The binder covers a patch on an OmpA family protein from a Rhodospirillaceae bacterium, made of one face of a helix and the strand beside it. This surface mixes positively charged side chains with exposed leucines.

Target sequence: MSKRSISKPAAPAASAAKDSQKRQQVASLTPSGDDLLEVRFRAGSSVLTRDVEGRLKAMADKIAPTDSRLQLKAYAEGSGNDTSKARRLSLSRALAVRSFLIENGLRSTRIDVRALGIAHDGGAPDRVDIVLLGR

Starting minibinder: NPEVESDVRSYLGLAKYVEPMTKEFLRGFISDLQDFLRRNPGLAGAVIAALKNALRAFQRELRRKEAAD

Folding the sequences together gives this model.
């Protein structure tokens, strides 16, 4: 008798990692930007923490000598009744990151800002994703 | 009302940064500010004037970006 209902899986089936879909398929259509950095924010805040500033500077130093462009995709937590505040906070967050990058050697023409308000992708609600755009 | 004052500061503070705003952002942002003005007719006249000036700047930038397409 091989089959008793599988008791609760103690072994993490996560070892079977469903990473089967690498980005290669998507890259053939457009470069799937690897997120260079995810910047998290405290609720209601657009302040960069010292740890985040260190990571941004390291990234800026690596990117500055290239010709790459960056996209900043910014989000803020909100409910359906408060989309205006989320839209505005997401812009403030993108601008804070953009200003820091400019101060650290990136020209503003290399930085594309997308203030997207409330996230709908299941990711962290209070964040900015920094994405490498193709050349 | 402190929440209304916070919103006013937010709208006026962002008026300096129209260049990085996308067309999609500006359309929603303008609609939000128009609704805000409609809901708050009792604001001080100077505040209403400042918000209307900001609104005009946002509308001008949206038209400029749409014409560039």
């Amino acid at each position: 008798m091989s089959k008793r209902s599988i008791s609760k899986p103690a072994a993490p089936a996560a070892s079977a990692a469903k990473d089967s879909q690498k980005r290669q398929q998507v890259a053939s259509l457009t470069p799937s930007g690897d997120d260079l950095l995810e910047v998290r924010f405290r609720a209601g805040s657009s302040v960069l923490t010292r740890d985040v500033e260190g990571r941004l500077k390291a990234m800026a130093d690596k990117i500055a000598p290239t010709d790459s462009r960056l996209q900043l995709k910014a989000y803020a937590e909100g409910s359906g009744n408060d989309t205006s505040k989320a839209r505005r906070l997401s812009l403030s967050r993108a601008l804070a990151v953009r200003s820091f990058l400019i101060e650290n050697g990136l020209r503003s023409t290399r930085i594309d800002v997308r203030a997207l308000g409330i996230a709908h992708d299941g990711g962290a609600p209070d964040r900015v994703d920094i994405v490498l755009l193709g050349r | 009302n402190p929440e209304v004052e916070s919103d006013v500061r937010s709208y006026l503070g962002l008026a300096k940064y129209v260049e990085p705003m996308t067309k999609e952002f500006l359309r929603g942002f303008i609609s939000d500010l128009q609704d805000f003005l409609r809901r708050n007719p009792g604001l001080a006249g100077a505040v209403i004037a400042a918000l209307k000036n900001a609104l005009r700047a946002f509308q001008r930038e949206l038209r400029r970006k749409e014409a560039a397409d």

The target's helix presents S84, K85, R87, R88, L91, S92, L95 and R98, and its strand adds V113, R114 and A115. The 69-residue binder meets them with its first two helices and the connecting loop. All structures here are computed, and effects on binding are likewise judged from a model rather than measured. Each trial makes substitutions in the binder and compares the result with the parent sequence, the best design up to that point.

Trial 1, E3D+F29W, gives a large predicted loss. In the parent sequence, E3 forms a salt bridge with target K85, and F29 lies against target R88. The variant cannot be placed reliably, so its contacts are unknown. The shorter aspartate may fall short of the lysine, or the larger tryptophan may crowd the interface.

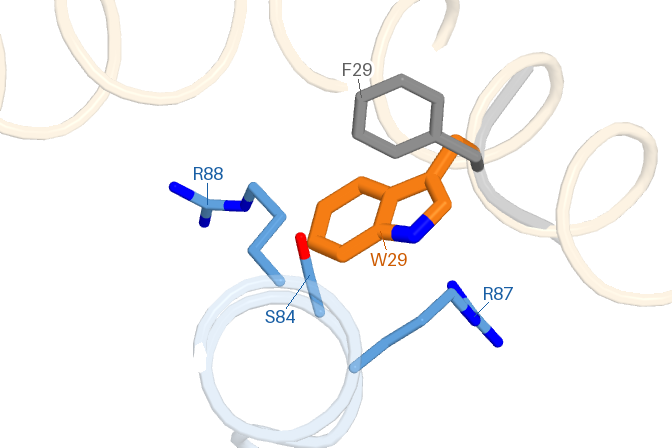
F29W is overlaid on the parent pose near target S84, R87 and R88, with the old side chain gray, the new one orange and target residues blue. In every panel, a dashed line is a polar contact in that particular model; a bond that most other predictions lack is treated as absent in the text.

In trial 2, F25L+D32E also produces a large predicted loss. F25, in the second helix, normally rests against target R87, L91 and A115, while D32 hydrogen-bonds to target S84 and pairs with R87. No dependable pose emerges. Both substitutions keep the chemical class, which suggests that size or reach matters at one or both positions.

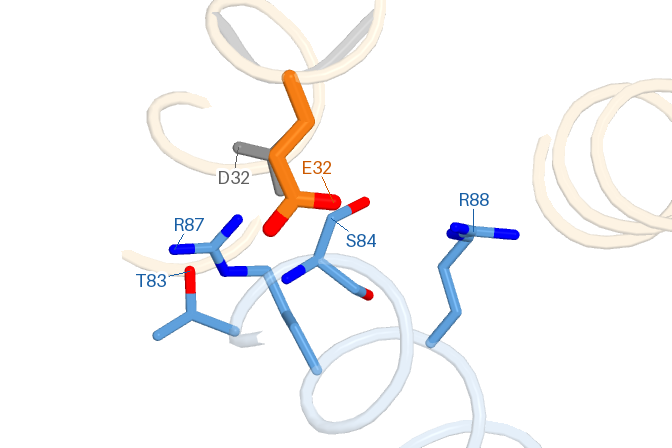
D32E is overlaid on the parent pose beside target T83, S84, R87 and R88.

Trial 3 tests D7P+E19P, and the predicted loss is large. The binder adopts a different pose: P7 grazes target S46 in place of the salt bridge from D7 to R88, and position 19 moves from the fringe of target R98 onto L91. Proline lacks both a charge and a backbone NH, so these substitutions may also distort the first helix.

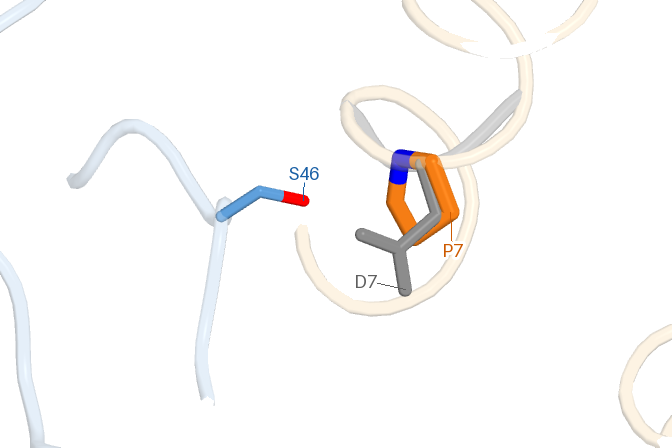
D7P is shown near target S46, with the old binder laid onto the new pose.

A large predicted loss follows F25W+F29L in trial 4. W25 keeps the phenylalanine's partners and adds target R88, L29 still meets R88, and binder P20 gains contact with target R98. These contacts do not explain the result, and they show that touching more of the target need not mean fitting it better.

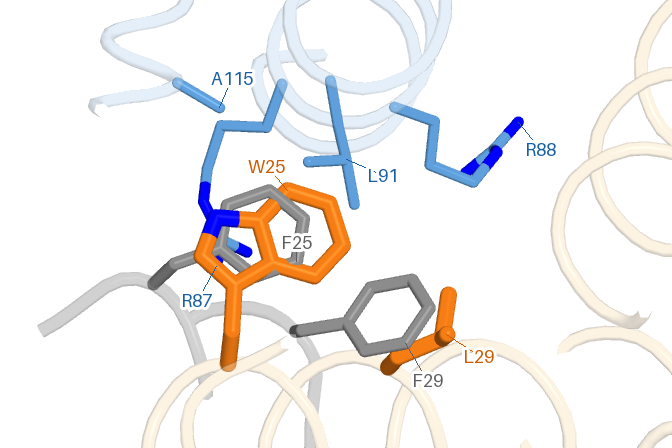
F25W and F29L are shown with target R87, R88, L91 and A115.

For trial 5, E3Y+F29W, the outcome is a large predicted loss. Tyrosine cannot reproduce the salt bridge from E3 to target K85, and the model finds no trustworthy placement. F29W is shared with trial 1, making extra bulk beside target R88 a suspect, although both trials also alter position 3.

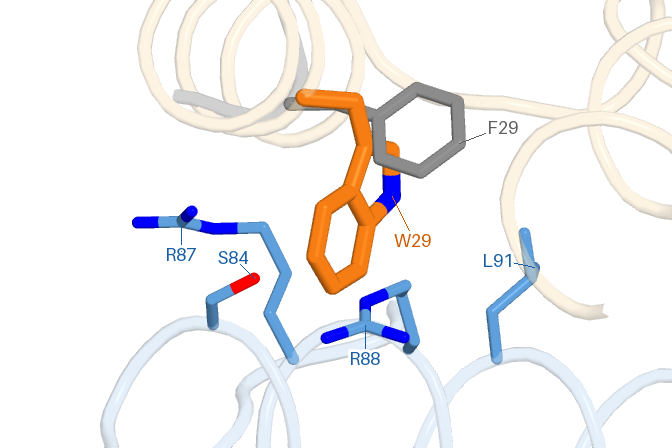
F29W is overlaid on the parent pose among target S84, R87, R88 and L91.

Trial 6, G13R+P20M, brings a predicted gain. G13 has no lasting contact, whereas R13 hydrogen-bonds to target S92. M20 keeps the proline's contact with target L95 and extends to R98. Longer side chains may engage more of the surface, and replacing glycine and proline may steady the first helix. Both substitutions enter the parent sequence, with their separate contributions unknown.

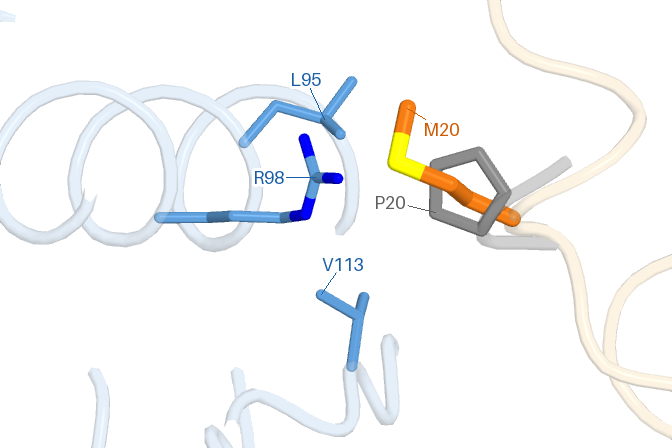
P20M is shown with target L95, R98 and V113.

In trial 7, G28E+F29Y leads to a large predicted loss. The backbone of G28 hydrogen-bonds to target R87, and F29 lies against R88; the variant has no reliable pose. A glutamate might seem suited to these arginines, but there may be little room for it. The hydroxyl added at position 29 could equally be responsible.

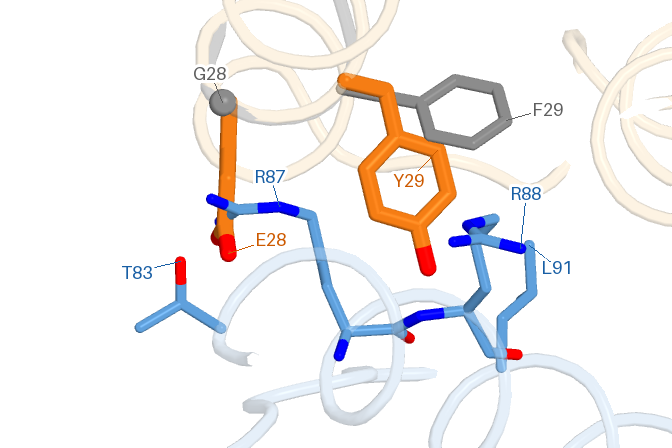
F29Y and G28E are overlaid on the parent pose near target T83, R87, R88 and L91.

Trial 8 introduces L14K+G28S, with a large predicted loss. L14 ordinarily nestles against target R88 and L91, and G28 sits by R87. The new placement is uncertain, but lysine would put a positive charge beside an arginine and a nonpolar leucine, a plausible mismatch. Serine at position 28 may add to the problem.

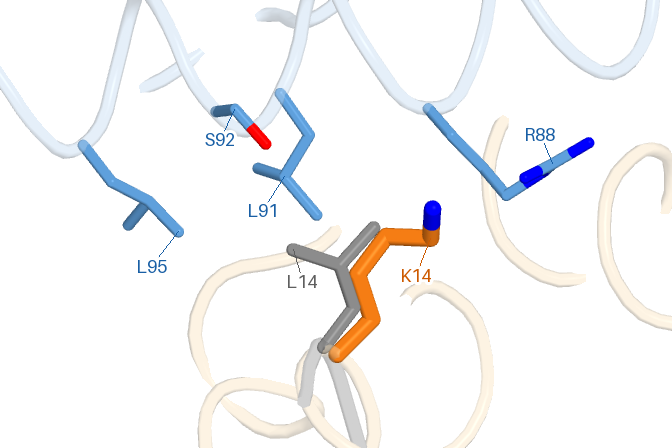
L14K is overlaid on the parent pose with target R88, L91, S92 and L95.

With S10D+Y11F, trial 9 yields a predicted gain. Position 10 stays against target R88 and exchanges a hydrogen bond for a salt bridge, joining binder D7 at that arginine. F11 also stays against R88 but gives up the tyrosine's hydrogen bond to target S84. Better charge pairing is a possible explanation, though neither substitution is tested alone. Both are carried forward.

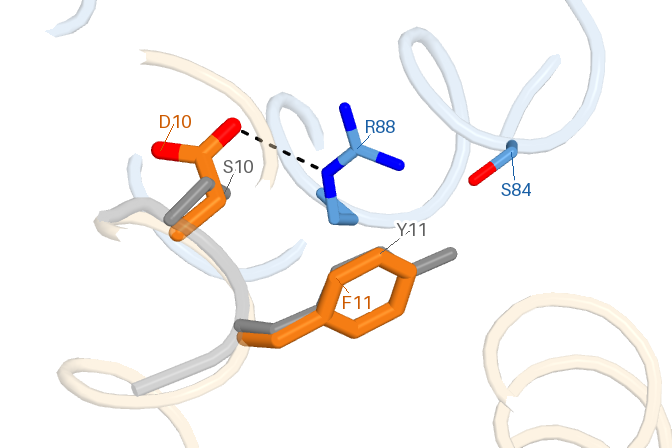
Y11F and S10D are shown beside target S84 and R88.

Trial 10, M20V+F58L, results in a predicted gain. M20 rests on target L95 and R98, while the shorter V20 only brushes these and V113. Position 58, in the third helix, has no persistent target contact before or after. The contacts leave the gain unexplained, and an effect on the binder's own fold is possible. The parent sequence takes both substitutions.

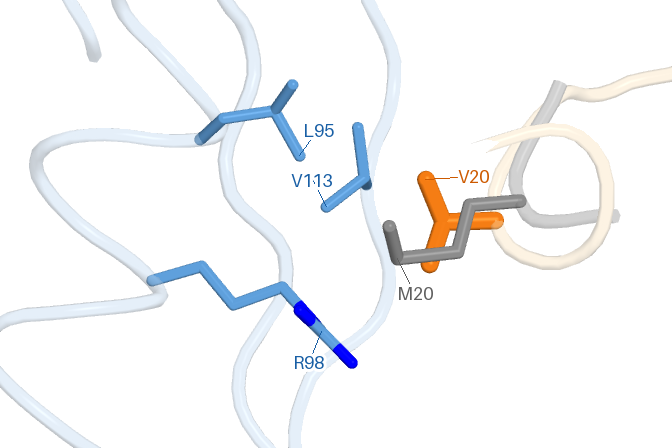
M20V is shown with target L95, R98 and V113.

Trial 11 combines L14N+T22I and incurs a large predicted loss. The parent sequence sets L14 against target R88 and L91, and the loop residue T22 against target R114. The variant does not settle into a credible pose. As in trial 8, a polar side chain replaces L14, hinting that this position needs nonpolar contact, although the loop substitution may also matter.

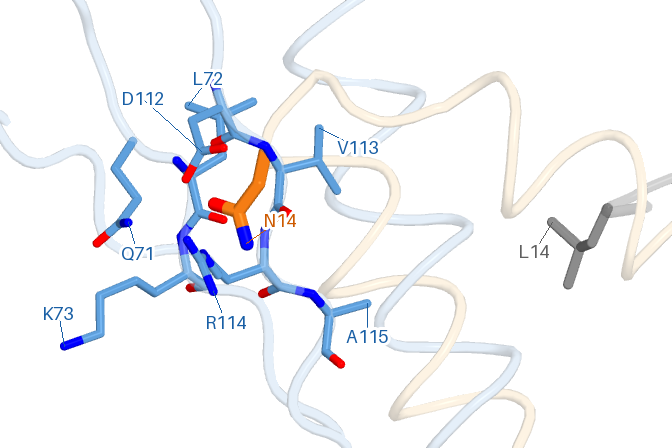
L14N is shown in the variant overlaid on the parent pose, with target Q71, L72, K73, D112, V113, R114 and A115.

In trial 12, D10Q+F11Y leaves predicted binding essentially unchanged. Q10 remains against target R88 with a hydrogen bond in place of the salt bridge, and Y11 restores the hydrogen bond to target S84. The changes may offset each other, or each may matter little, so trial 9 cannot be credited simply to charge. The parent sequence stays as it is.

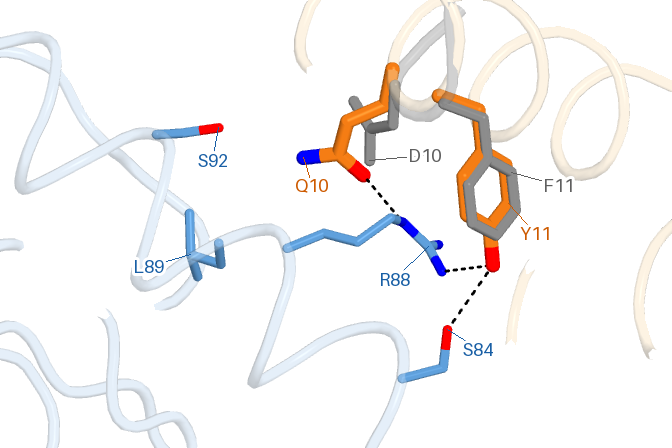
D10Q and F11Y are shown with target S84, R88, L89 and S92.

Trial 13, E3R+Y17F, is about neutral in the prediction. R3 loses the salt bridge to target K85 and finds no regular partner, while F17 lies on target L95 as the tyrosine does. Both that salt bridge and the hydroxyl appear dispensable, which adds to the suspicion of F29W in trials 1 and 5. Neither substitution is kept.

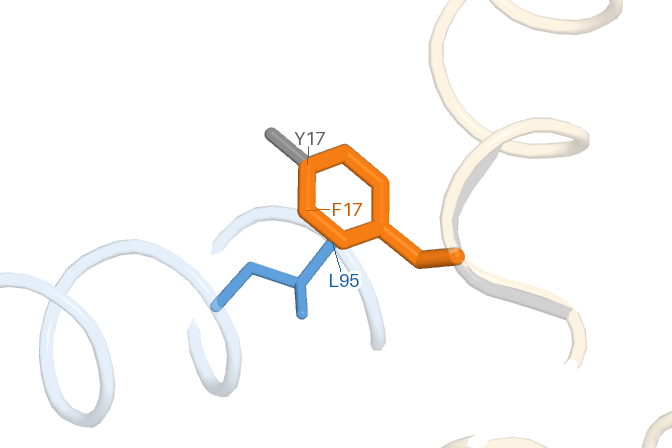
Y17F is shown beside target L95.

D7S+F25H, in trial 14, causes a large predicted loss. S7 offers target R88 a hydrogen bond instead of a salt bridge. H25 leaves target R87 and L91 for V113, R114 and A115 on the strand, hydrogen-bonding to the backbone of A115. That bond apparently cannot make up for the lost charge pair, the lost nonpolar contact, or both.

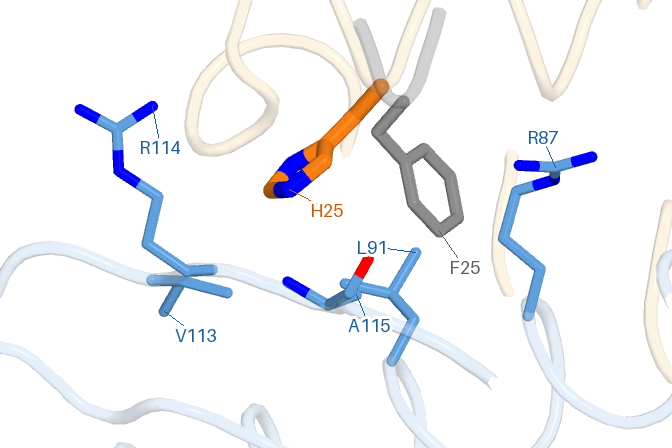
F25H is shown among target R87, L91, V113, R114 and A115.

Trial 15 makes Y17L+T22Y, and a large predicted loss results. Y17 normally covers target L95 and T22 meets target R114, but the variant's position is unresolved. Since phenylalanine is tolerated in trial 13, position 17 may need a ring. Alternatively, the loop may have no room for tyrosine.

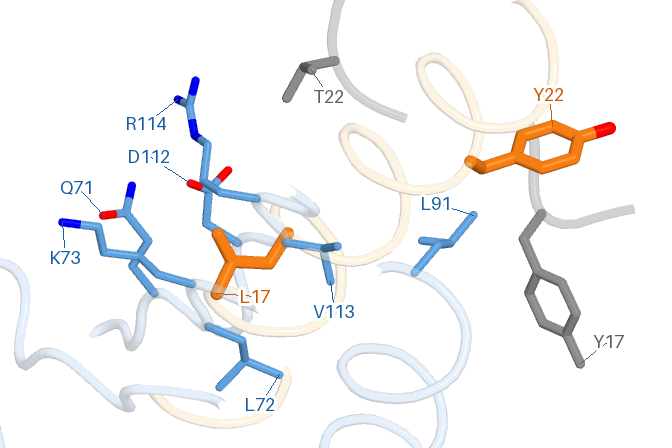
Y17L and T22Y are overlaid on the parent pose with target Q71, L72, K73, L91, D112, V113 and R114.

For E3L+M21Q in trial 16, there is a predicted loss. L3 drops the salt bridge to target K85, while Q21, in the loop, still touches target L91 as methionine does. Trial 13 loses the same salt bridge at no net cost, so the likelier cause is the polar amide now set against a leucine.

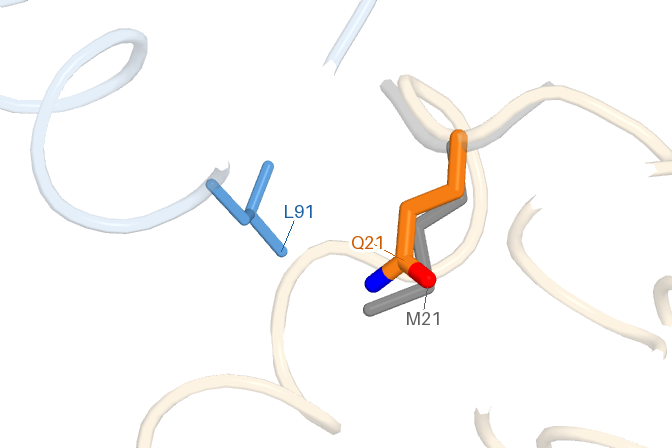
M21Q is shown beside target L91.

Trial 17, D10N+F11M, shows no appreciable predicted change. N10 hydrogen-bonds to target R88 in place of the aspartate's salt bridge and close packing, and M11 takes over the ring's contact with that arginine. It seems that a neutral polar group can serve at position 10 and that position 11 need not be aromatic. The parent sequence is retained.

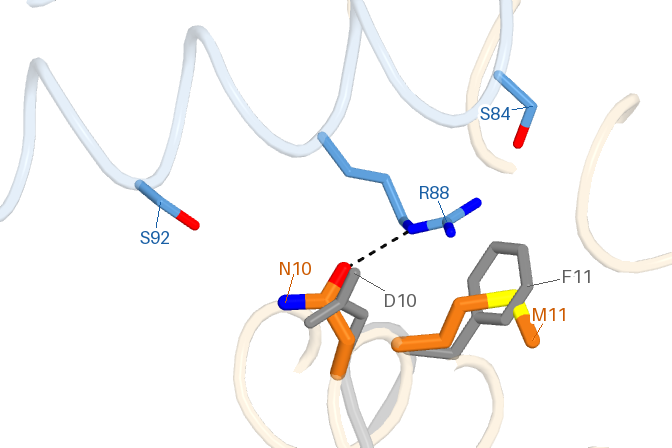
D10N and F11M are shown with target S84, R88 and S92.

The best design overall comes from trial 10. It differs from the start by S10D+Y11F+G13R+P20V+F58L and shows a large predicted gain over it, with a confidently modelled interface.

Final minibinder: NPEVESDVRDFLRLAKYVEVMTKEFLRGFISDLQDFLRRNPGLAGAVIAALKNALRALQRELRRKEAAD

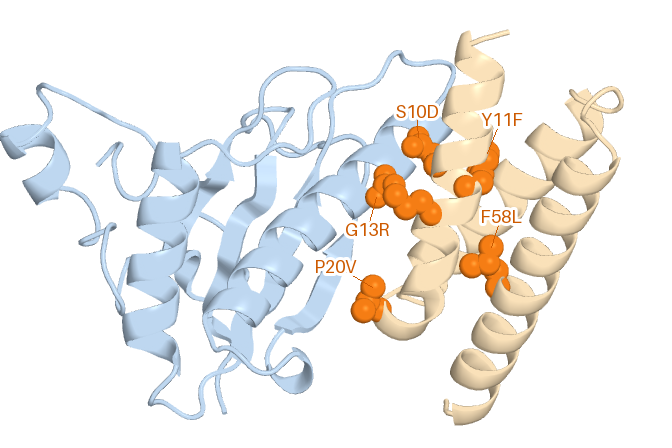
The final complex is shown with the target pale blue, the binder pale orange and the side chains that differ from the start as orange spheres.

Because the substitutions come in pairs, preferences at single positions remain inferences. The predictions favor a nonpolar center over target L91 and the stems of R87 and R88, supplied by binder L14, M21, F25 and F29, with an aromatic ring at position 17 on target L95. Around that center they favor D7 paired with target R88, D32 engaging target S84 and R87, G28 close to R87, and T22 against target R114.

The best design also has R13 reaching target S92, alongside V20 and L58, whose roles are unclear. There is latitude at binder position 10, where aspartate, glutamine or asparagine can bond to target R88, and at position 11, where phenylalanine, tyrosine or methionine can lie against it. The salt bridge from binder E3 to target K85 appears optional.

The predictions argue against polar replacements for binder L14 or M21, any of the tested replacements for F25, F29 or D32, a side chain at position 28, bulk at 22, and prolines at 7 and 19. On this positively charged surface, they favor a closely fitted nonpolar center with acidic groups placed around it to meet the arginines.